# Substitutions in a minibinder against Cmr5

The target is the CRISPR type III-B/RAMP module-associated protein Cmr5, from Myxococcota.

Target sequence: MTRTEISRRLRPHRRVLVVAAEAALDRAYANGDDTQPPSKTQFSRLVNLCGEATCAEELENYLRYQAGRSAKGGRDDWRMGFVDIIVKAINEALEKEIDLGELGREDQDLARVEAWRLYATYLARAYTYRDAVAKSSRWGGRHAR

Starting binder sequence: SPKERGEAAHDALLEWLLDNPGHPRGSRILEALIEALEAKDDEAIRRITREVYDFLREAAAAQ

Predicted starting complex, target first:
Amino acid sequence: MTRTEISRRLRPHRRVLVVAAEAALDRAYANGDDTQPPSKTQFSRLVNLCGEATCAEELENYLRYQAGRSAKGGRDDWRMGFVDIIVKAINEALEKEIDLGELGREDQDLARVEAWRLYATYLARAYTYRDAVAKSSRWGGRHAR
Amino acid sequence: SPKERGEAAHDALLEWLLDNPGHPRGSRILEALIEALEAKDDEAIRRITREVYDFLREAAAAQ
Repeated sequence: MTRTEISRRLRPHRRVLVVAAEAALDRAYANGDDTQPPSKTQFSRLVNLCGEATCAEELENYLRYQAGRSAKGGRDDWRMGFVDIIVKAINEALEKEIDLGELGREDQDLARVEAWRLYATYLARAYTYRDAVAKSSRWGGRHAR
Repeated sequence: SPKERGEAAHDALLEWLLDNPGHPRGSRILEALIEALEAKDDEAIRRITREVYDFLREAAAAQ
């Protein structure tokens, strides 16, 4: 299948992927320091990687590699706890709610990558709101001048 | 500010890429904008912000 055909095949599942992304961020912000998300631009780097990847295992490998390099917990870094949360959430959606059984194996791999691309985009969007809320609470509200 | 306009451009391009998966030029511009934002390089942010909106305008015209 072409990339366009795979993207169309995933259209019915966009809601499930939005819900998974928002729930993952809610869980991340509800926990401790090692589950805090990276900066929004890191989600966009993941989106671009999904344009190149041929299987979801490449994406998981990338995220765990980044988390391993970033074990010091810098604010823009992928953290191990956060990676675990977001990987688990999309894998549960792919296992339980997105049936790709009619596709051949290679097309299933590409469809999982497309699901990851949508999910990463939705993570970036959901992060924008939650980061704004977190910063407003920390700074005592909007600057007035 | 360059940061605010750059972030808006980033979001607009990311939205366009949602429906244009793996577009080579769109992906390269997004990567360049990410690098400019992370470096806090106001001049690069301004330049690449303009490039984003020129690209999106061209893409809209091509339908």

Every structure here is a computed model of the binder with its target, and every outcome is a prediction drawn from such models, not a measurement.

## Glu35Asp

Q: Glu35, on the binder's second helix, only grazes target Arg45. What happens when Glu35Asp shortens it but keeps its charge?

A: The substitution is predicted to be advantageous, and this candidate becomes the incumbent, the design to beat. Asp35 forms a salt bridge with target Arg45, as does binder Glu31, so the shorter acid probably sits better beside that arginine. Elsewhere, binder Leu14 gains packing against target Ser44 and binder Glu15 pairs with target Arg125, while binder Asp19 loses its bridge to target Arg14.

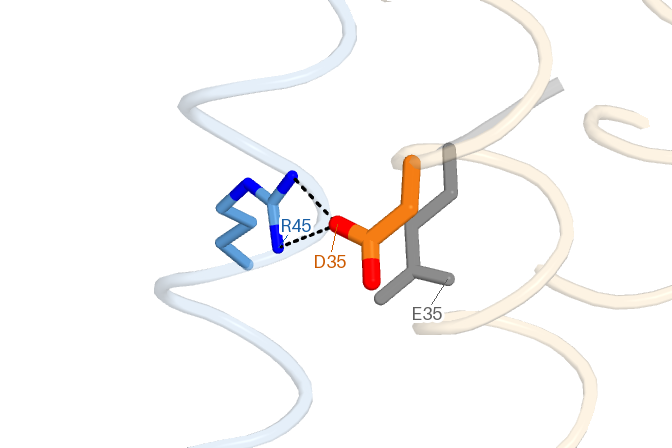
Glu35Asp beside target Arg45, with the old side chain gray, the new one orange and the target blue. Each close-up shows one of several predicted models, with close polar atoms joined by dashes; the text goes by what most predictions agree on, which may be fewer bonds.

## Leu14Tyr, Leu18Met and Glu31Lys

Q: Binder Leu14 rests against target Ser44 and Val47. Binder Leu18 touches target Thr121 and makes a backbone hydrogen bond to target Arg117, while binder Glu31 bonds to target Arg45 and Asn48. How do tyrosine, methionine and lysine fare in their places?

A: Together they are predicted to be severely damaging, and the incumbent stays. No reliable binding arrangement emerges. Lysine may repel target Arg45, though its effect cannot be separated from the others.

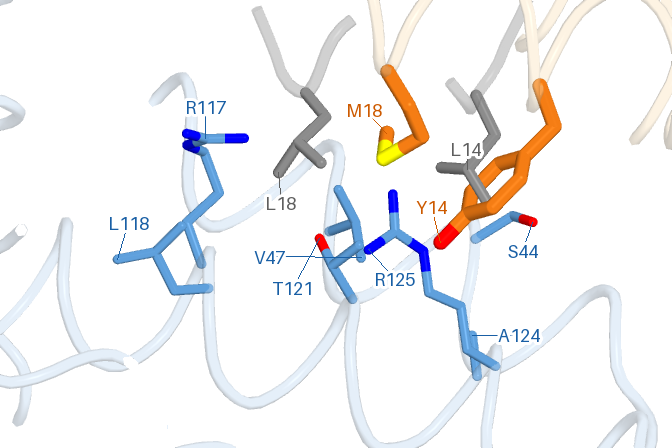
Leu14Tyr and Leu18Met among target residues including Ser44, Val47, Arg117 and Thr121.

## Glu38Asp

Q: Binder Glu38 hydrogen-bonds to target Gln42 and forms a salt bridge with target Arg45. What does shortening this acid do?

A: The change is predicted to be damaging, so Glu38 remains. Aspartate keeps both partners and even adds a hydrogen bond to target Thr41, leaving the setback unexplained by the contacts.

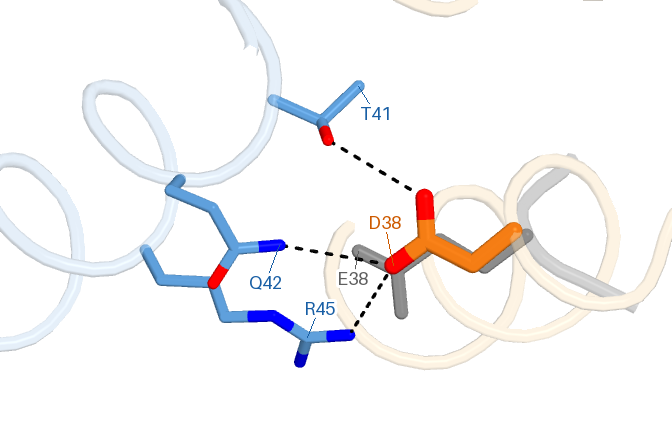
Glu38Asp with target Thr41, Gln42 and Arg45.

## His10Gln, Leu14Thr and Leu18Lys

Q: Binder His10 lies against target Lys40, Thr41 and Ser44, hydrogen-bonding to the serine. Along the same helix, Leu14 meets target Ser44 and Val47, and Leu18 meets target Arg117 and Thr121. What if they become glutamine, threonine and lysine?

A: The set is predicted to be highly damaging and is discarded. The binder cannot be placed with confidence, perhaps because its first helix loses too much nonpolar surface.

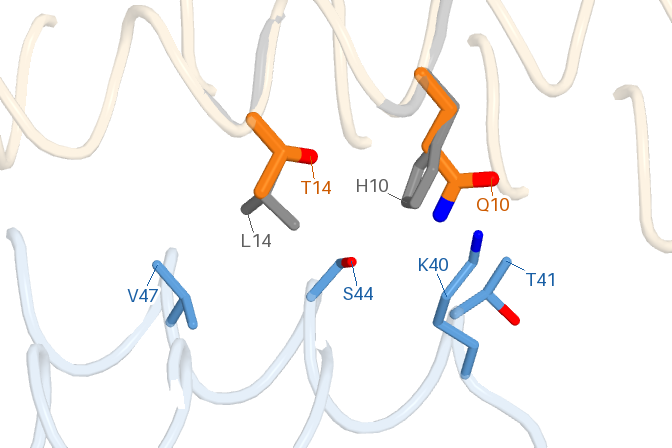
His10Gln and Leu14Thr laid onto the incumbent's pose, with target Lys40, Thr41, Ser44 and Val47.

## Asp11Trp, Asp35Tyr and Glu38Trp

Q: Binder Asp11 pairs with target Lys40, while binder Asp35 and Glu38 pair with target Arg45. What comes of making all three aromatic?

A: The exchange is predicted to be very damaging, and the acids stay. The model finds no convincing pose. Lost charge pairing is a plausible cause, as is crowding by the rings.

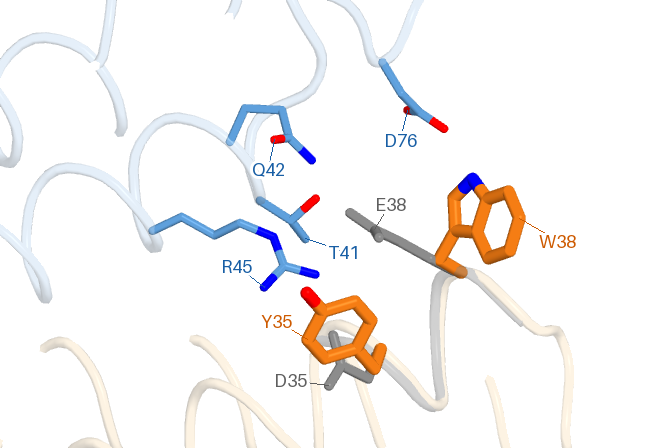
Glu38Trp and Asp35Tyr laid onto the incumbent's pose, with target Thr41, Gln42, Arg45 and Asp76.

## Leu18Asn, Ser27Phe and Glu38Tyr

Q: Binder Leu18 contacts target Arg117 and Thr121, binder Ser27 has a backbone hydrogen bond to target Asn48, and binder Glu38 engages target Gln42 and Arg45. Where does an amide at the first site, with rings at the other two, lead?

A: It leads to a change predicted to be severely damaging, so the incumbent holds. With no dependable pose, the cause is uncertain, although removing an acid from target Arg45 may contribute.

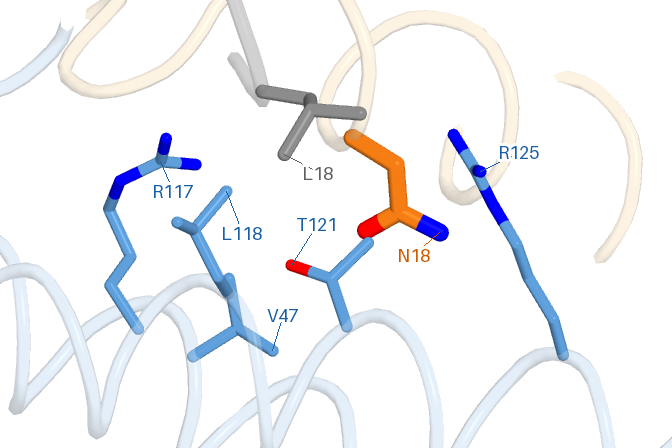
Leu18Asn with target Val47, Arg117, Leu118, Thr121 and Arg125.

## Leu14Phe, Asp19Glu and Val52Thr

Q: Binder Leu14 sits against target Ser44 and Val47, whereas binder Asp19 and Val52 have no lasting target contact. What do phenylalanine, glutamate and threonine bring?

A: The combination is predicted to be advantageous, and all three enter the new incumbent. Phe14 keeps leucine's partners, Glu19 and Thr52 make no steady contact, and binder Glu15 loses its bridge to target Arg125. A larger nonpolar side chain may cover target Val47 better, but no candidate isolates that substitution.

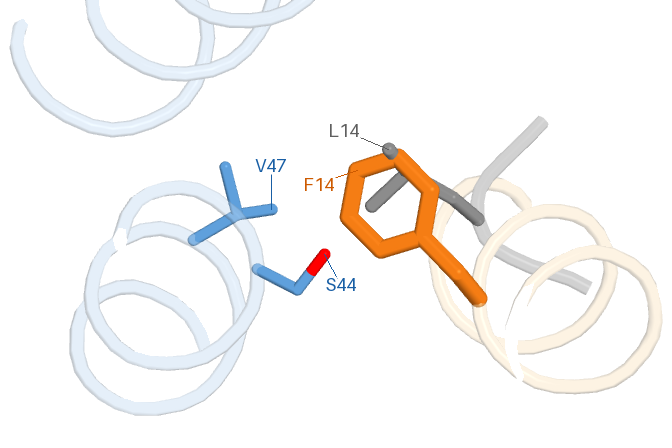
Leu14Phe with target Ser44 and Val47.

## Phe14Ser, Gly22Asn and Glu31Gln

Q: Binder Phe14 covers target Ser44 and Val47, Gly22 in the binder's loop brushes target Gly51, and binder Glu31 bonds to target Arg45 and Asn48. How does a neutral polar residue at each site perform?

A: This trio is predicted to be highly damaging and is dropped. No trustworthy pose is found, plausibly because both a nonpolar contact and a charge pair are removed.

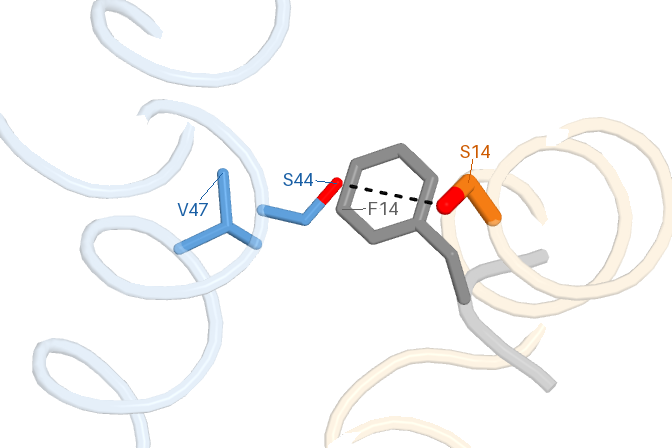
Phe14Ser with target Ser44 and Val47.

## Gly22Thr, Ser27Arg and Glu38Met

Q: Binder Gly22 skims target Gly51, binder Ser27 hydrogen-bonds to target Asn48, and binder Glu38 holds target Gln42 and Arg45. What follows from threonine, arginine and methionine here?

A: The incumbent stays, as these substitutions are predicted to be very damaging. New contacts do appear: Thr22 touches target Arg3, Arg27 bridges to target Glu52, and binder Ile34 meets target Ser44. Met38, however, scarcely reaches the glutamate's former partners, a loss that may outweigh those gains.

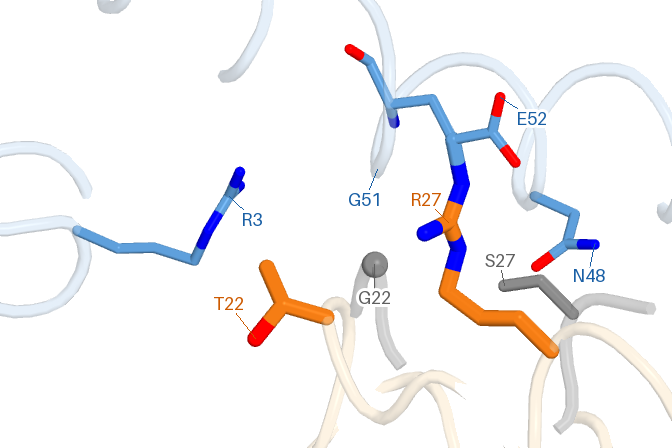
Ser27Arg and Gly22Thr with target Arg3, Asn48, Gly51 and Glu52.

## Phe14Asn, Ser27Asn and Glu31Tyr

Q: Binder Phe14 lies on target Ser44 and Val47. Binder Ser27 and Glu31 both bond to target Asn48, with Glu31 also bridging to target Arg45. What is the effect of two asparagines and a tyrosine?

A: The effect is predicted to be severely damaging, and none is kept. The binder's placement becomes uncertain. Again, losing the nonpolar ring and the acid together is a reasonable suspect.

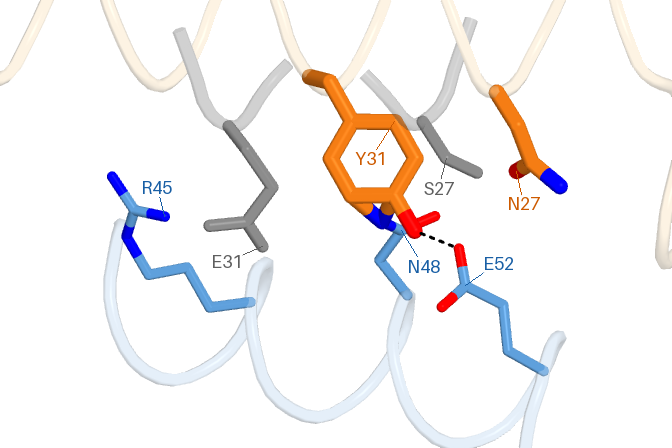
Glu31Tyr and Ser27Asn with target Arg45, Asn48 and Glu52.

## Ala32Glu

Q: Ala32, on the binder's second helix, has no persistent target contact. Does an acid here make a difference?

A: It is predicted to be tolerated, with essentially no change, and the incumbent keeps alanine. Glu32 finds no steady partner either, suggesting that extra negative charge does little without one.

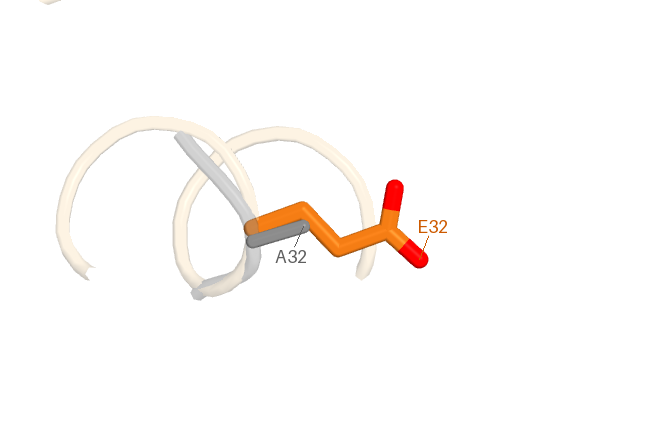
Ala32Glu, with no target residue near enough to draw.

## Phe14Glu, Asp35Asn and Glu38Pro

Q: Binder Phe14 contacts target Ser44 and Val47, and binder Asp35 and Glu38 share target Arg45. What if the ring becomes an acid while the acids become asparagine and proline?

A: That is predicted to be highly damaging, and the candidate is set aside. It has no credible pose. A charge beside target Val47, lost salt bridges and a helix strained by proline could each contribute.

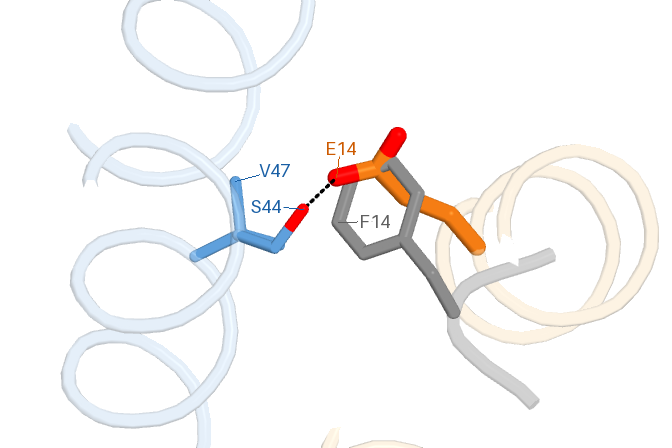
Phe14Glu with target Ser44 and Val47.

## Ile34Met

Q: Binder Ile34 nestles against target Thr41 and Arg45. How does a longer, unbranched methionine compare?

A: This single substitution is predicted to be very damaging, so Ile34 stays. Met34 keeps both partners and adds target Ser44, and binder Glu38 gains a hydrogen bond to target Thr41. Yet binder His10 loses its packing against target Thr41 and Ser44. Methionine may be intruding on a surface that the histidine uses better.

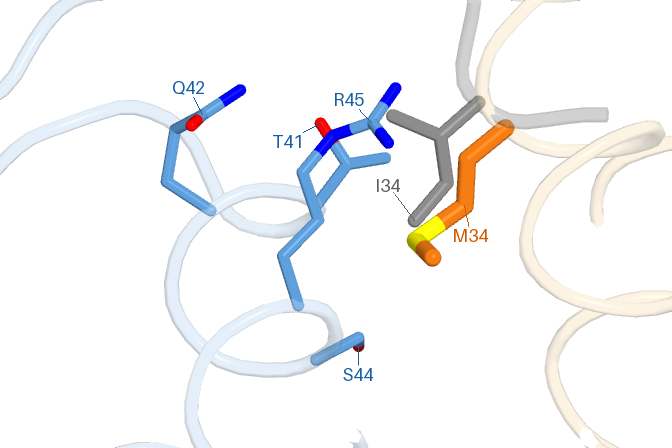
Ile34Met with target Thr41, Gln42, Ser44 and Arg45.

## Asp11Ile, Leu18Ile and Leu30Phe

Q: Binder Asp11 bridges to target Lys40, binder Leu18 meets target Arg117 and Thr121, and binder Leu30 leans on target Asn48. What happens with two isoleucines and a phenylalanine?

A: Predicted to be severely damaging, the set goes no further. Ile11 has no steady partner, Ile18 keeps leucine's contacts, and Phe30 extends to target Ser44. Although binder Glu38 gains a bond to target Thr41, binder His10 again loses packing on target Thr41 and Ser44, and binder Ser27 loses its backbone bond to target Asn48. Crowding and the missing salt bridge may both matter.

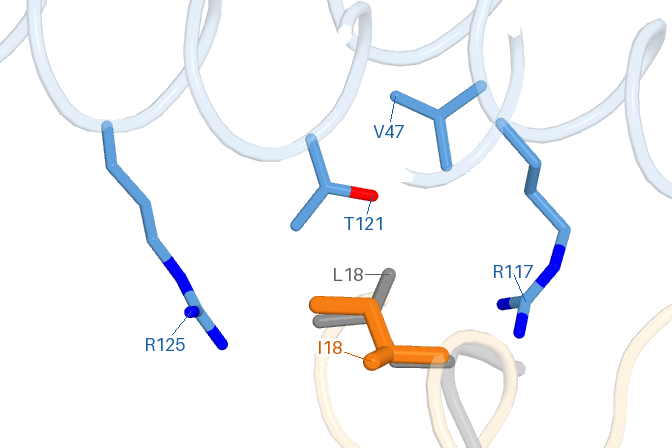
Leu18Ile with target Val47, Arg117, Thr121 and Arg125.

## Ile34Phe, Asp35Glu and Thr52Val

Q: Binder Ile34 touches target Thr41 and Arg45, binder Asp35 pairs with that arginine, and binder Thr52 has no steady contact. Suppose position 34 takes a ring and the others revert to their starting residues?

A: The result is predicted to be highly damaging, leaving the incumbent in place. No clear pose emerges. Phenylalanine may be too bulky here, and Asp35Glu also undoes an earlier gain.

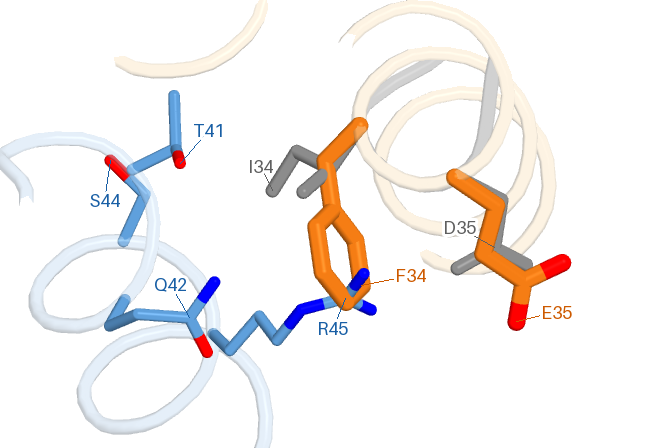
Ile34Phe and Asp35Glu laid onto the incumbent's pose, with target Thr41, Gln42, Ser44 and Arg45.

## Leu18Ala, Ala32Glu and Ile45Met

Q: Binder Leu18 rests on target Thr121 and has a backbone bond to target Arg117, while binder Ala32 and Ile45 lack steady target contacts. How do alanine, glutamate and methionine fare?

A: They are predicted to be advantageous, and this candidate becomes the incumbent. Ala18 keeps the backbone bond but gives up target Thr121, which binder Phe14 now reaches. Binder His10 gains packing on target Lys40, and binder Glu15 regains target Arg125. Glu32 and Met45 make no steady contact. Alanine may leave room for the first helix to settle closer. Ala32Glu alone changes little, but a contribution from Met45 cannot be excluded.

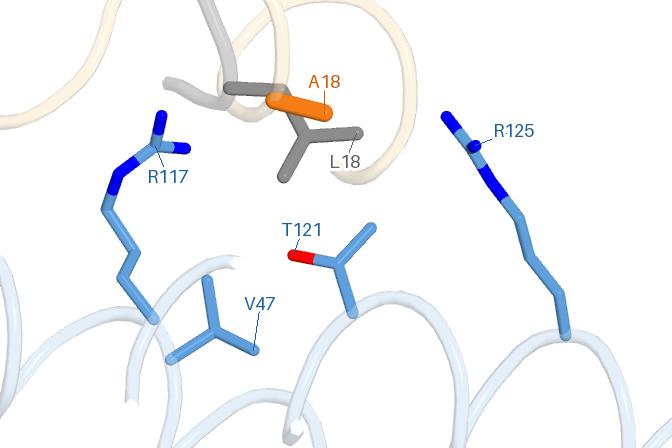
Leu18Ala with target Val47, Arg117, Thr121 and Arg125.

## Leu30Phe, Ile34Phe and Asp35Glu

Q: Binder Leu30 now lightly touches target Ser44 and Asn48, binder Ile34 sits against target Thr41 and Arg45, and binder Asp35 bridges to that arginine. What do two rings and a longer acid do?

A: They are predicted to be very damaging, and the incumbent stands. The complex cannot be modelled with confidence, possibly because rings one helical turn apart overfill this part of the interface.

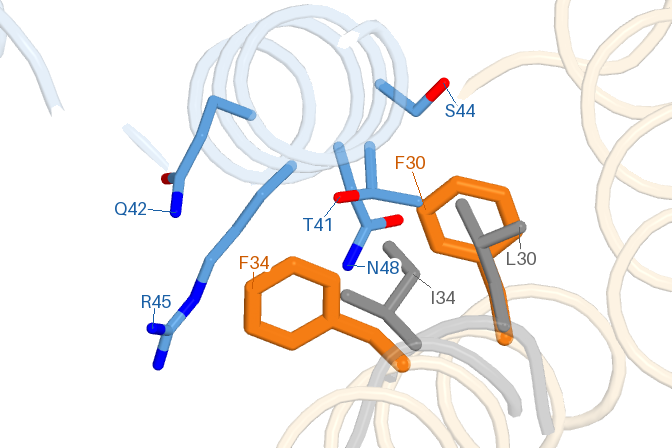
Ile34Phe and Leu30Phe with target Thr41, Gln42, Ser44, Arg45 and Asn48.

## The resulting design

The best design carries Leu14Phe, Leu18Ala, Asp19Glu, Ala32Glu, Glu35Asp, Ile45Met and Val52Thr. It is predicted to be far better than the start, with a confidently modelled interface.

Final sequence: SPKERGEAAHDALFEWLAENPGHPRGSRILEELIDALEAKDDEAMRRITRETYDFLREAAAAQ

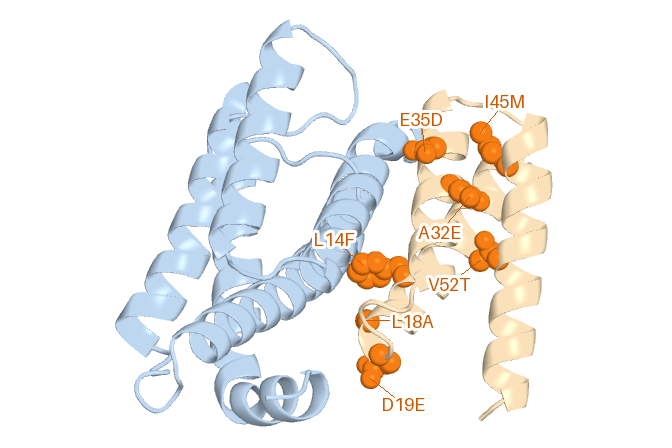
The whole final complex, with the target pale blue, the binder pale orange and side chains that differ from the start as orange spheres.

## What Cmr5 wants from a binder

On the binder's second helix, the predictions favor acids gathered around target Arg45: Glu31, Asp35 and Glu38. Length matters site by site, with aspartate preferred at 35 and glutamate at 38. Among them, position 34 favors compact, branched isoleucine against target Thr41 and Arg45, while binder Ser27 supplies a backbone bond to target Asn48.

On the first helix, the favored design sets His10 against target Lys40, Thr41 and Ser44, and pairs Asp11 and Glu15 with target Lys40 and Arg125 respectively. Nonpolar Phe14 spans target Ser44, Val47, Thr121 and Ala124, accompanied by a small Ala18 whose backbone bonds to target Arg117. Pro21, in the binder's following loop, rests on target Arg3 and Arg117.

The predictions disfavor polar groups at binder position 14, removal of the paired acids, and longer or bulkier residues at 30 and 34, although among these only Ile34Met is tested alone. They also counsel against judging a substitution by its own new contacts, since these can come at a neighbor's expense.